Q: The target is the flagellar protein FliS from a Syntrophomonadaceae bacterium: MSSQVTNCYRAILAQVNHLDSIYQPKSHLKELYIDLTELAYCLLEQNEEHAYLGIEQMYKSLEEVGKQVSLNRARQKEIDYILGEIKTHLEFLAMQLHTHPFSTRSTAFHVTSRNISGL

The starting nanobody, numbered sequentially, is: QVQLQESGGGLVQAGGSLRLSCAASGSDVSLRAVTWYRQAPGKQREWVATMVGDLFLDYASSVEGRFTLSRDNAKNTVYLQMNSLKPEDTAVYYCNLRVFGIKYWGQGTQVTVSS

Computed backbone of the complex, before any changes:
């Protein structure tokens, strides 16, 4: 897996963790974390078609997270910024997958509960 | 076709234990999100716990420390070990498998915890 793909994933994870620190209720981020973890498995499998499906599912989950505005009104601008940053990195990840085929080398990847350490 | 079968529910006294099983066919549980939900009568479905391979494991705060997810890849089965059961754990427990945003559900298994 390329270092640029790994860096994109880690940037997305960092922003999802940032969102988790301010978003209410925390339970509404569960689907987003699940989708992010499934995307990691798609990237580790080096399956581009599955990785694109994982990216698309992330967009759907971000849309759902964005709809919960009423419970997050005080932090609305911060949340919208973070969601925008996640979407930007997903777009960059999609471009990297298209223009730079997966490496045959694997990267060690470990994800535990909201603390993912690598890709 | 993906199919899920839950089992292991029943009646147990408070403080007791049960182990629920979710056996899957048509998809490999080892690389996919497997989630347990529960639904008590008249309430919304509540997330309980999720496992995604070896990379993600999380529990609802109401069950953390009492419930444990595990997986047997050879049997393509995920387990929910439920210890120190309370009357408020009474619900139908549903297993969910998620494959690229498509959710597959079992029919549920009843857990009843008597006080």
């Amino acid at each position: 897996m390329s270092s640029q793909v790994t860096n994109c994933y880690r940037a997305i994870l960092a922003q999802v963790n940032h969102l988790d620190s301010i978003y209410q209720p925390k339970s509404h981020l569960k689907e987003l974390y699940i989708d992010l973890t499934e995307l990691a498995y798609c990237l580790l499998e080096q399956n581009e078609e599955h990785a694109y499906l994982g990216i698309e599912q992330m967009y759907k989950s971000l849309e759902e997270v964005g709809k919960q505005v009423s419970l997050n009104r005080a932090r609305q601008k911060e949340i919208d910024y973070i969601l925008g940053e996640i979407k930007t990195h997903l777009e960059f990840l999609a471009m990297q997958l298209h223009t730079h085929p997966f490496s045959t080398r694997s990267t060690a990847f470990h994800v535990t509960s909201r603390n993912i350490s690598g890709l | 076709q993906v199919q899920l079968q839950e089992s292991g529910g029943g009646l147990v006294q408070a403080g007791g234990s049960l182990r629920l099983s979710c056996a899957a066919s048509g998809s490999d549980v080892s690389l996919r999100a497997v989630t347990w939900y529960r639904q008590a009568p008249g309430k919304q479905r509540e997330w309980v716990a999720t496992m995604v391979g070896d990379l993600f494991l999380d529990y609802a705060s109401s069950v953390e420390g009492r419930f444990t997810l595990s997986r047997d890849n050879a049997k393509n089965t995920v387990y929910l070990q439920m210890n120190s059961l309370k009357p408020e754990d009474t619900a139908v427990y549903y297993c969910n498998l998620r494959v690229f945003g498509i959710k597959y559900w079992g029919q549920g298994t009843q857990v009843t915890v008597s006080s």

A: Every structure and outcome here is a prediction, with no measured affinity behind it.

Q: The first candidate changes the binder's Val52 to Ile and Leu55 to Pro in CDR2, and Arg98 to Leu in CDR3. Val52 rests on target Thr37, Leu55 on target Tyr41, and Arg98 forms salt bridges with target Glu31 and Asp35. What happens?

A: It ranks lower than the starting design, with no reliable placement on the target. Leucine cannot pair with acids and proline restricts the backbone, so either could contribute.

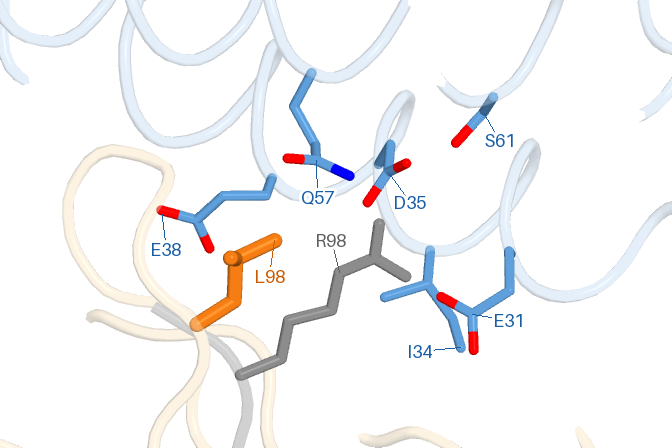
Binder Arg98 to Leu near target Glu31 and Asp35, with the old side chain gray, the new one orange and target residues blue. Here and below, any dashes link polar atoms that lie close in one sampled model; the description keeps to bonds found in a majority of the models.

Q: What about Leu31 to Gly in CDR1 with Leu55 to Gly? Both leucines lie against target Tyr41.

A: This is predicted to strengthen binding greatly and becomes the baseline. The glycines only graze the target, but the binder shifts, bringing its Arg32 against target Glu38 and its Ala33 against target Ile34. Less bulk around Tyr41 may permit this seating, although it puts binder Asp28 near the like-charged target Glu45.

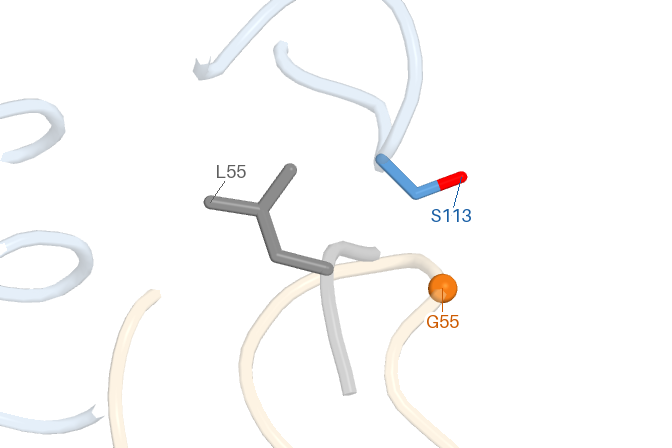
Leu55 to Gly near target Ser113, with the old binder laid onto the new pose.

Q: Binder Phe56 now touches target Ile116. How does Phe56 to Tyr fare?

A: It is expected to hurt. The tyrosine lies on target Tyr33, Ile34 and Thr37, and the binder moves, losing the packing its Arg32 and Ala33 had gained. The added hydroxyl may favor a poorer seating.

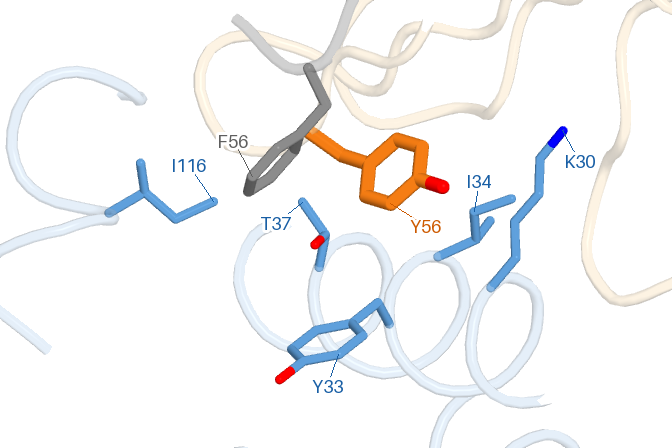
Phe56 to Tyr, with target Tyr33, Ile34, Thr37 and Ile116.

Q: And Asp54 to Tyr with Phe100 to Leu? Asp54 hydrogen-bonds to target Tyr41. Phe100 nestles among target Glu38, Cys42, His50, Leu53 and Gly54, with a backbone hydrogen bond to Glu38.

A: The candidate is far less likely to bind, by the model, and its position is uncertain. Leucine may fill that pocket less well than a flat ring, though the bulky Tyr54 could also be responsible.

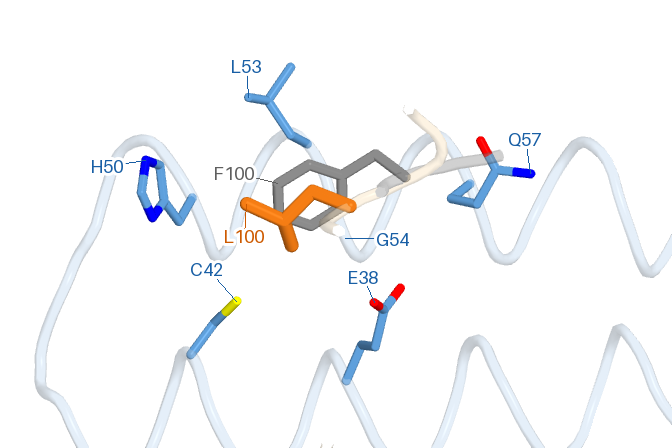
Phe100 to Leu among target Glu38, Cys42, His50 and Leu53.

Q: Suppose Asp54 to Val comes with Phe56 to Ile, changing the residues that meet target Tyr41 and Ile116?

A: It ranks about level, so the baseline stays. Val54 only brushes target Tyr41, and Ile56 target Thr37. Neither the aspartate's hydrogen bonds nor the ring seems essential here.

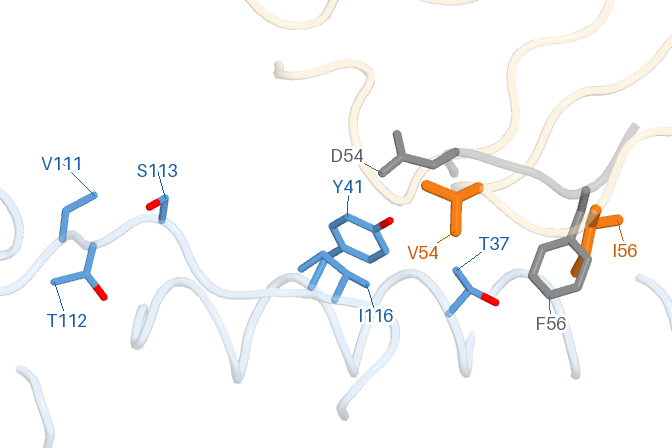
Asp54 to Val and Phe56 to Ile, with target Thr37, Tyr41 and Ile116.

Q: Next is Asp28 to Gly with Arg98 to Leu. Asp28 sits near target Glu45, while Arg98 pairs with target Glu31 and Asp35 and touches Ile34.

A: The pair is predicted to destabilize the complex severely, leaving no dependable pose. Losing the salt bridges probably outweighs any relief from charge repulsion.

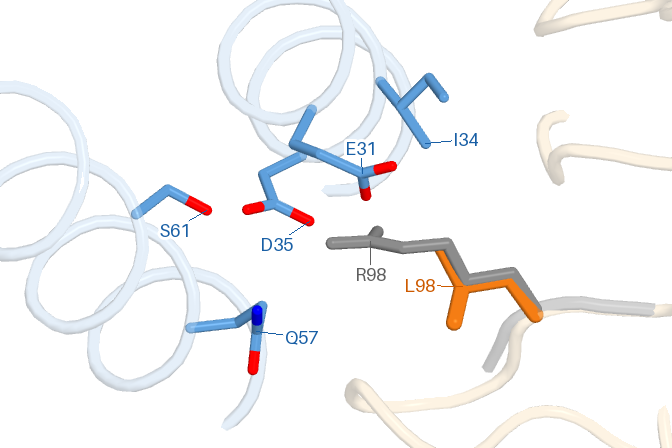
Arg98 to Leu, laid onto the earlier pose, with target Glu31, Ile34 and Asp35.

Q: What of Gly31 to Ser, Asp54 to Gly and Phe56 to His? Gly31 grazes target Thr37, Glu38 and Tyr41, Asp54 bonds to Tyr41, and Phe56 meets target Ile116.

A: It ranks much lower. Ser31 touches target Tyr41 and Gly54 keeps a backbone bond to it, but His56 finds no lasting partner and binder Arg32 stops packing against target Glu38. Since 54 and 56 tolerated other substitutions, crowding at 31 is a possible cause.

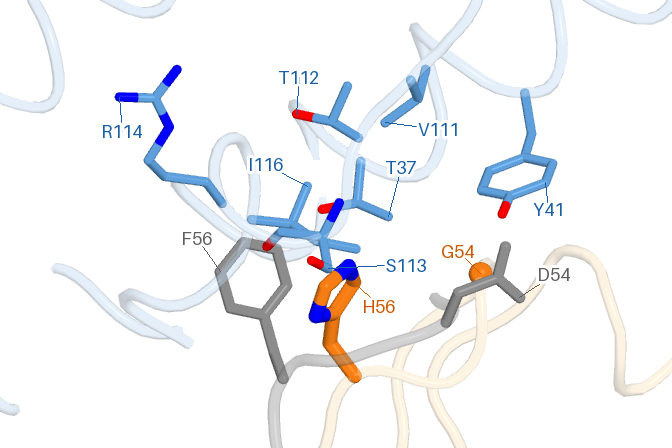
Asp54 to Gly and Phe56 to His, with target Thr37, Tyr41 and Ile116.

Q: How about Arg32 to Thr, Val52 to Leu and Val99 to Tyr? Arg32 has a salt bridge to target Glu38, which Val99 skims, and Val52 sits on target Ile34 and Thr37.

A: They are expected to hurt badly, and the binder has no clear placement. Threonine may be too short to engage Glu38, and the larger side chains may not fit.

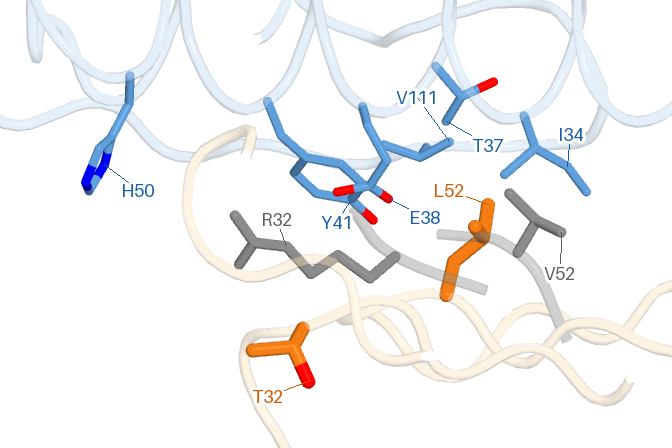
Val52 to Leu and Arg32 to Thr, with target Ile34, Thr37 and Glu38.

Q: Take Gly31 to Leu, Val99 to Ile and Phe100 to Asn. The first two lightly touch target Glu38, and Phe100 fills the pocket beside it.

A: Binding is predicted to weaken sharply, with no trustworthy pose. A small polar asparagine is probably a poor substitute for the ring, and Leu31 restores bulk near target Tyr41.

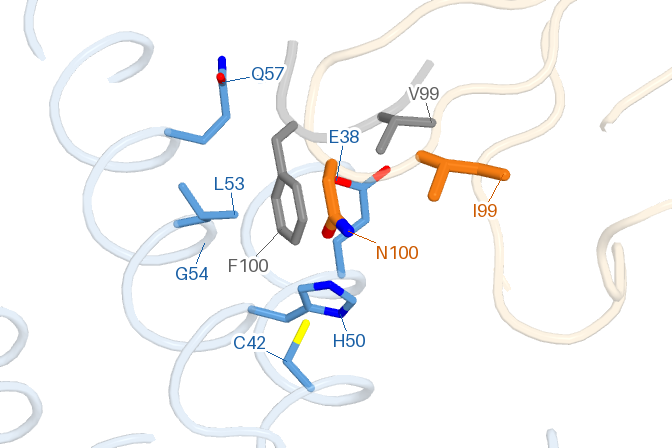
Phe100 to Asn and Val99 to Ile, with target Glu38, Cys42, His50 and Leu53.

Q: What follows from Gly53 to Ala, Gly55 to Tyr and Arg98 to Asn? Gly53 skims target Thr37 and Tyr41, Gly55 skims target Ser113, and Arg98 bridges target Glu31 and Asp35.

A: By the model, this is much less likely to bind, and no convincing complex emerges. Neutral asparagine cannot form salt bridges, and replacing the glycines may strain CDR2.

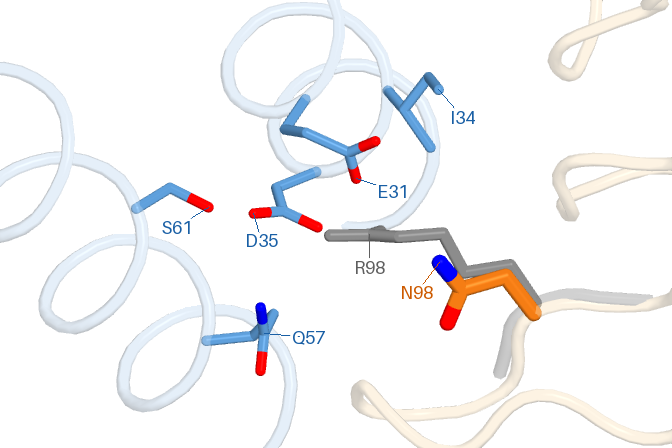
Arg98 to Asn, laid onto the earlier pose, with target Glu31 and Asp35.

Q: Binder Gly101 makes only faint contact with target Gln57. What does Gly101 to Ser do?

A: It ranks lower. Serine brushes target Gln57 and Lys60, while binder Arg32 and Ala33 lose their packing and several contacts of the starting design return. The loop may need glycine's flexibility or small size.

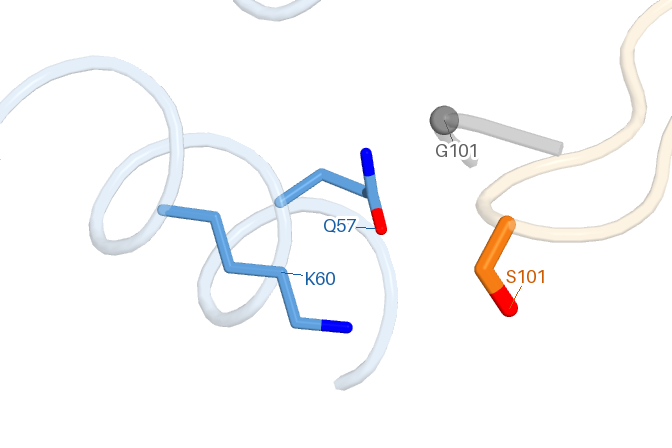
Gly101 to Ser, with target Gln57 and Lys60.

Q: And Gly101 to Tyr, at that same spot by target Gln57?

A: That is predicted to destabilize the complex greatly. The ring hardly reaches target Leu53, the binder shifts, and its Asp54 loses the hydrogen bonds to target Tyr41. With the serine result, this suggests little tolerance for a side chain here.

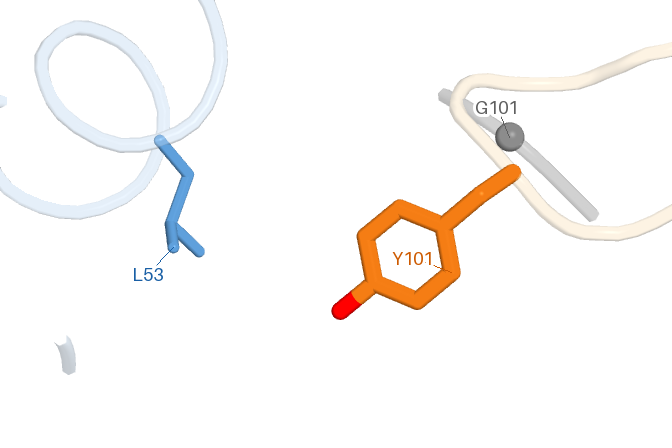
Gly101 to Tyr near target Leu53, with the old binder laid onto the new pose.

Q: What about Asp54 to Glu with Gly101 to Pro, again at the contacts with target Tyr41 and Gln57?

A: It ranks far lower and has no settled pose. Rigid proline is the likelier cause, since 101 is sensitive on its own and glutamate keeps the charge at 54.

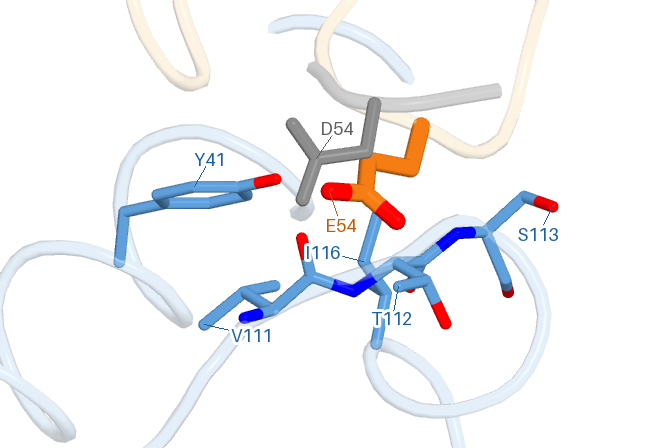
Asp54 to Glu, laid onto the earlier pose, with target Tyr41 and Ser113.

Q: Consider Ala33 to Thr, Gly53 to Arg and Asp54 to Asn. Ala33 rests on target Ile34, Gly53 grazes target Thr37 and Tyr41, and Asp54 bonds to Tyr41.

A: They are expected to hurt. Thr33 hydrogen-bonds to target Glu38, Arg53 pairs with target Glu38 and Glu45, and Asn54 bonds to Tyr41. However, the binder moves and its Arg32 loses Glu38, so the new bonds may merely displace a better arrangement.

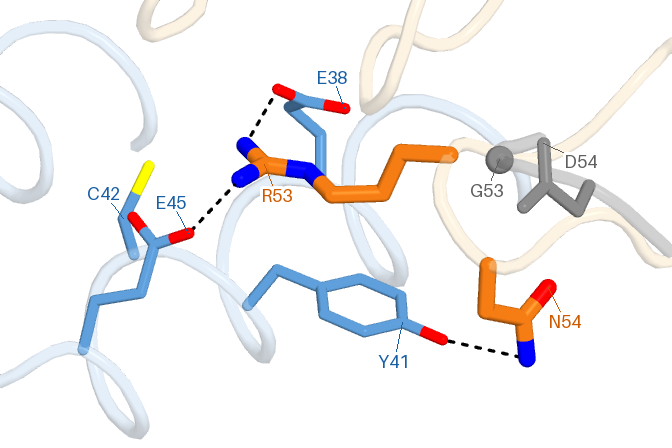
Asp54 to Asn and Gly53 to Arg, with target Glu38, Tyr41 and Glu45 and the old binder laid onto the new pose.

Q: And Ser30 to Ala with Arg98 to Thr? Ser30 touches target Tyr41, and Arg98 pairs with target Glu31 and Asp35.

A: Predicted binding is much weaker, and the placement is unreliable. Leaving those acids without the arginine is a plausible cause, though Ala30 may contribute.

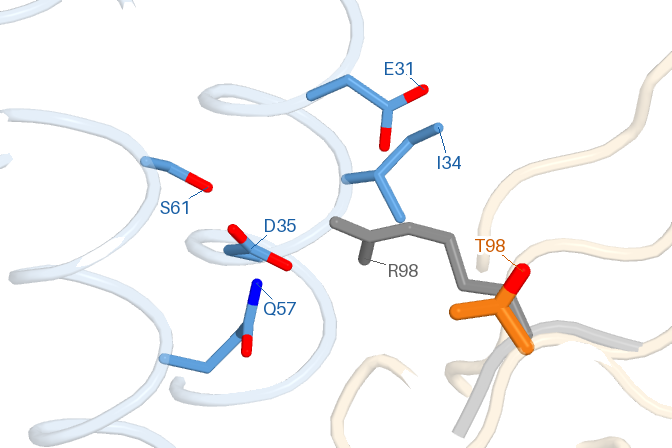
Arg98 to Thr, laid onto the earlier pose, with target Glu31 and Asp35.

Q: How do Ser30 to Met, Asp54 to Glu and Gly55 to Leu fare? Ser30 and Asp54 contact target Tyr41, and Gly55 skims target Ser113.

A: Together they are predicted to stabilize the complex, giving a new baseline. The pose shifts: Met30, Leu55 and binder Val52 lie against target Tyr41, and Glu54 keeps the backbone bond. Leu55 also reaches target Thr112, Ser113 and Ile116, and binder Asp58 pairs with target Lys30. Nonpolar cover for Tyr41 may explain the gain, though no substitution is isolated. Leucine's return at 55 suggests Gly31 mattered more in the earlier glycine pair.

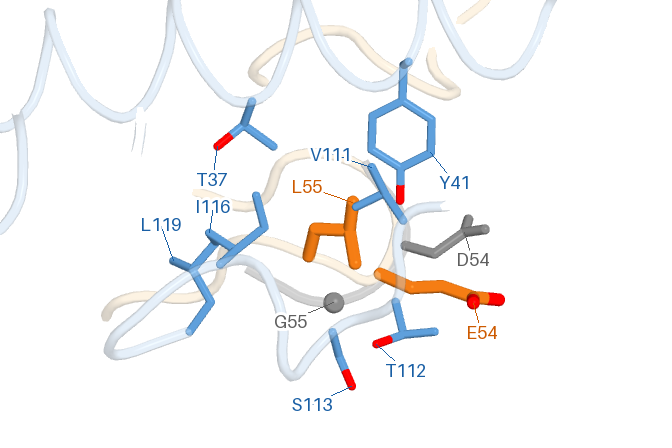
Gly55 to Leu and Asp54 to Glu, with target Tyr41, Ser113 and Ile116 and the old binder laid onto the new pose.

Q: From there, what about Gly31 to Ser with Gly53 to Arg? Both glycines lightly touch target Tyr41, and Gly31 also Glu38.

A: The candidate is far less likely to bind, by the model, with no clear pose. Side chains at these positions may crowd the tyrosine.

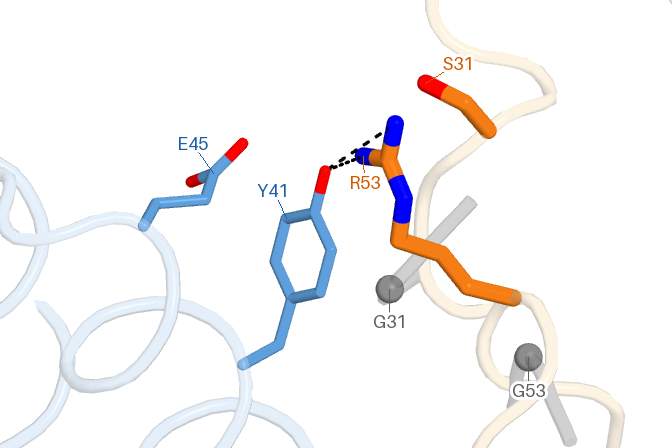
Gly53 to Arg and Gly31 to Ser, with target Tyr41 and Glu45.

Q: And Arg98 to Ser with Gly101 to Ser? Arg98 still holds target Glu31, Ile34 and Asp35, and Gly101 grazes target Gln57.

A: It ranks lower. Ser98 only brushes target Glu38, Ser101 stays by Gln57, and binder Arg32 switches from target Glu38 to Glu45. The lost salt bridges may matter, but Ser101 alone was also unfavorable earlier.

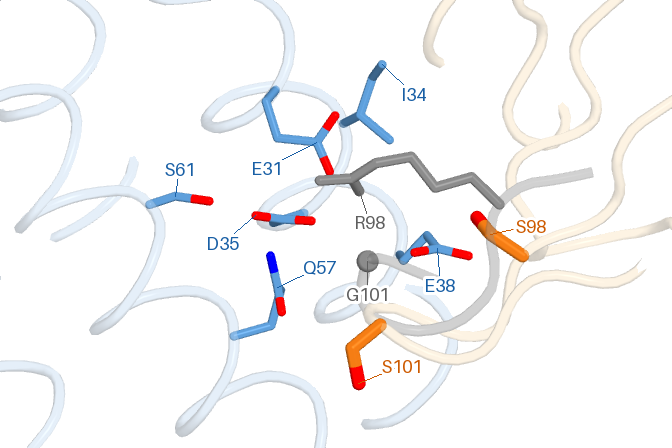
Arg98 to Ser and Gly101 to Ser, with target Glu31, Asp35, Glu38 and Gln57.

Q: What does Arg32 to His do to the baseline, where that arginine forms a salt bridge with target Glu38?

A: It is predicted to strengthen binding and is carried forward. Histidine hydrogen-bonds to Glu38 and lies against it, while binder Leu55 loses target Ile116. A compact polar ring may fit here better than a long, flexible charge.

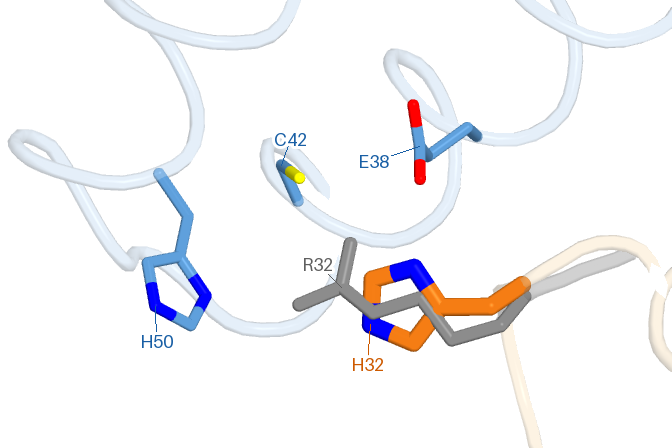
Arg32 to His, with target Glu38, Cys42 and His50.

Q: Which design is best overall?

A: That last one, which ranks far higher than the start and has a confidently predicted interface. Its net substitutions are Ser30 to Met, Leu31 to Gly, Arg32 to His and Asp54 to Glu: QVQLQESGGGLVQAGGSLRLSCAASGSDVMGHAVTWYRQAPGKQREWVATMVGELFLDYASSVEGRFTLSRDNAKNTVYLQMNSLKPEDTAVYYCNLRVFGIKYWGQGTQVTVSS

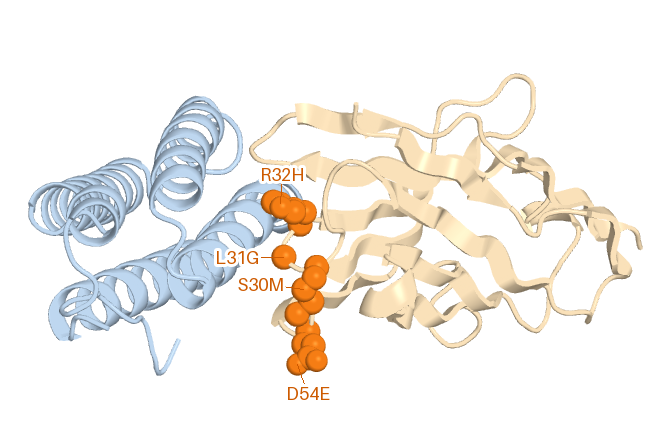
The final complex, with the target pale blue, the binder pale orange and side chains that differ from the start as orange spheres.

Q: So what does this target want from a binder?

A: The predictions favor positive charge, from binder Arg98 and Lys103, facing target Glu31 and Asp35, and an aromatic Phe100 in the pocket by target Cys42, His50 and Leu53. Target Glu38 suits a hydrogen-bonding histidine at binder position 32. Target Tyr41 takes nonpolar cover from binder Met30, Val52 and Leu55, plus a backbone bond from 54, where the side chain seems less critical. Binder Ala33, Thr50 and Phe56 cover target Ile34, and Trp47 meets target Lys30.

The predictions disfavor tyrosine at binder position 56 and replacing Gly101. Candidates that replace Arg98, Phe100, Gly31 or Gly53 also all rank lower, though always with other substitutions present. Extra salt bridges are not expected to help if they pull the binder out of a better seating.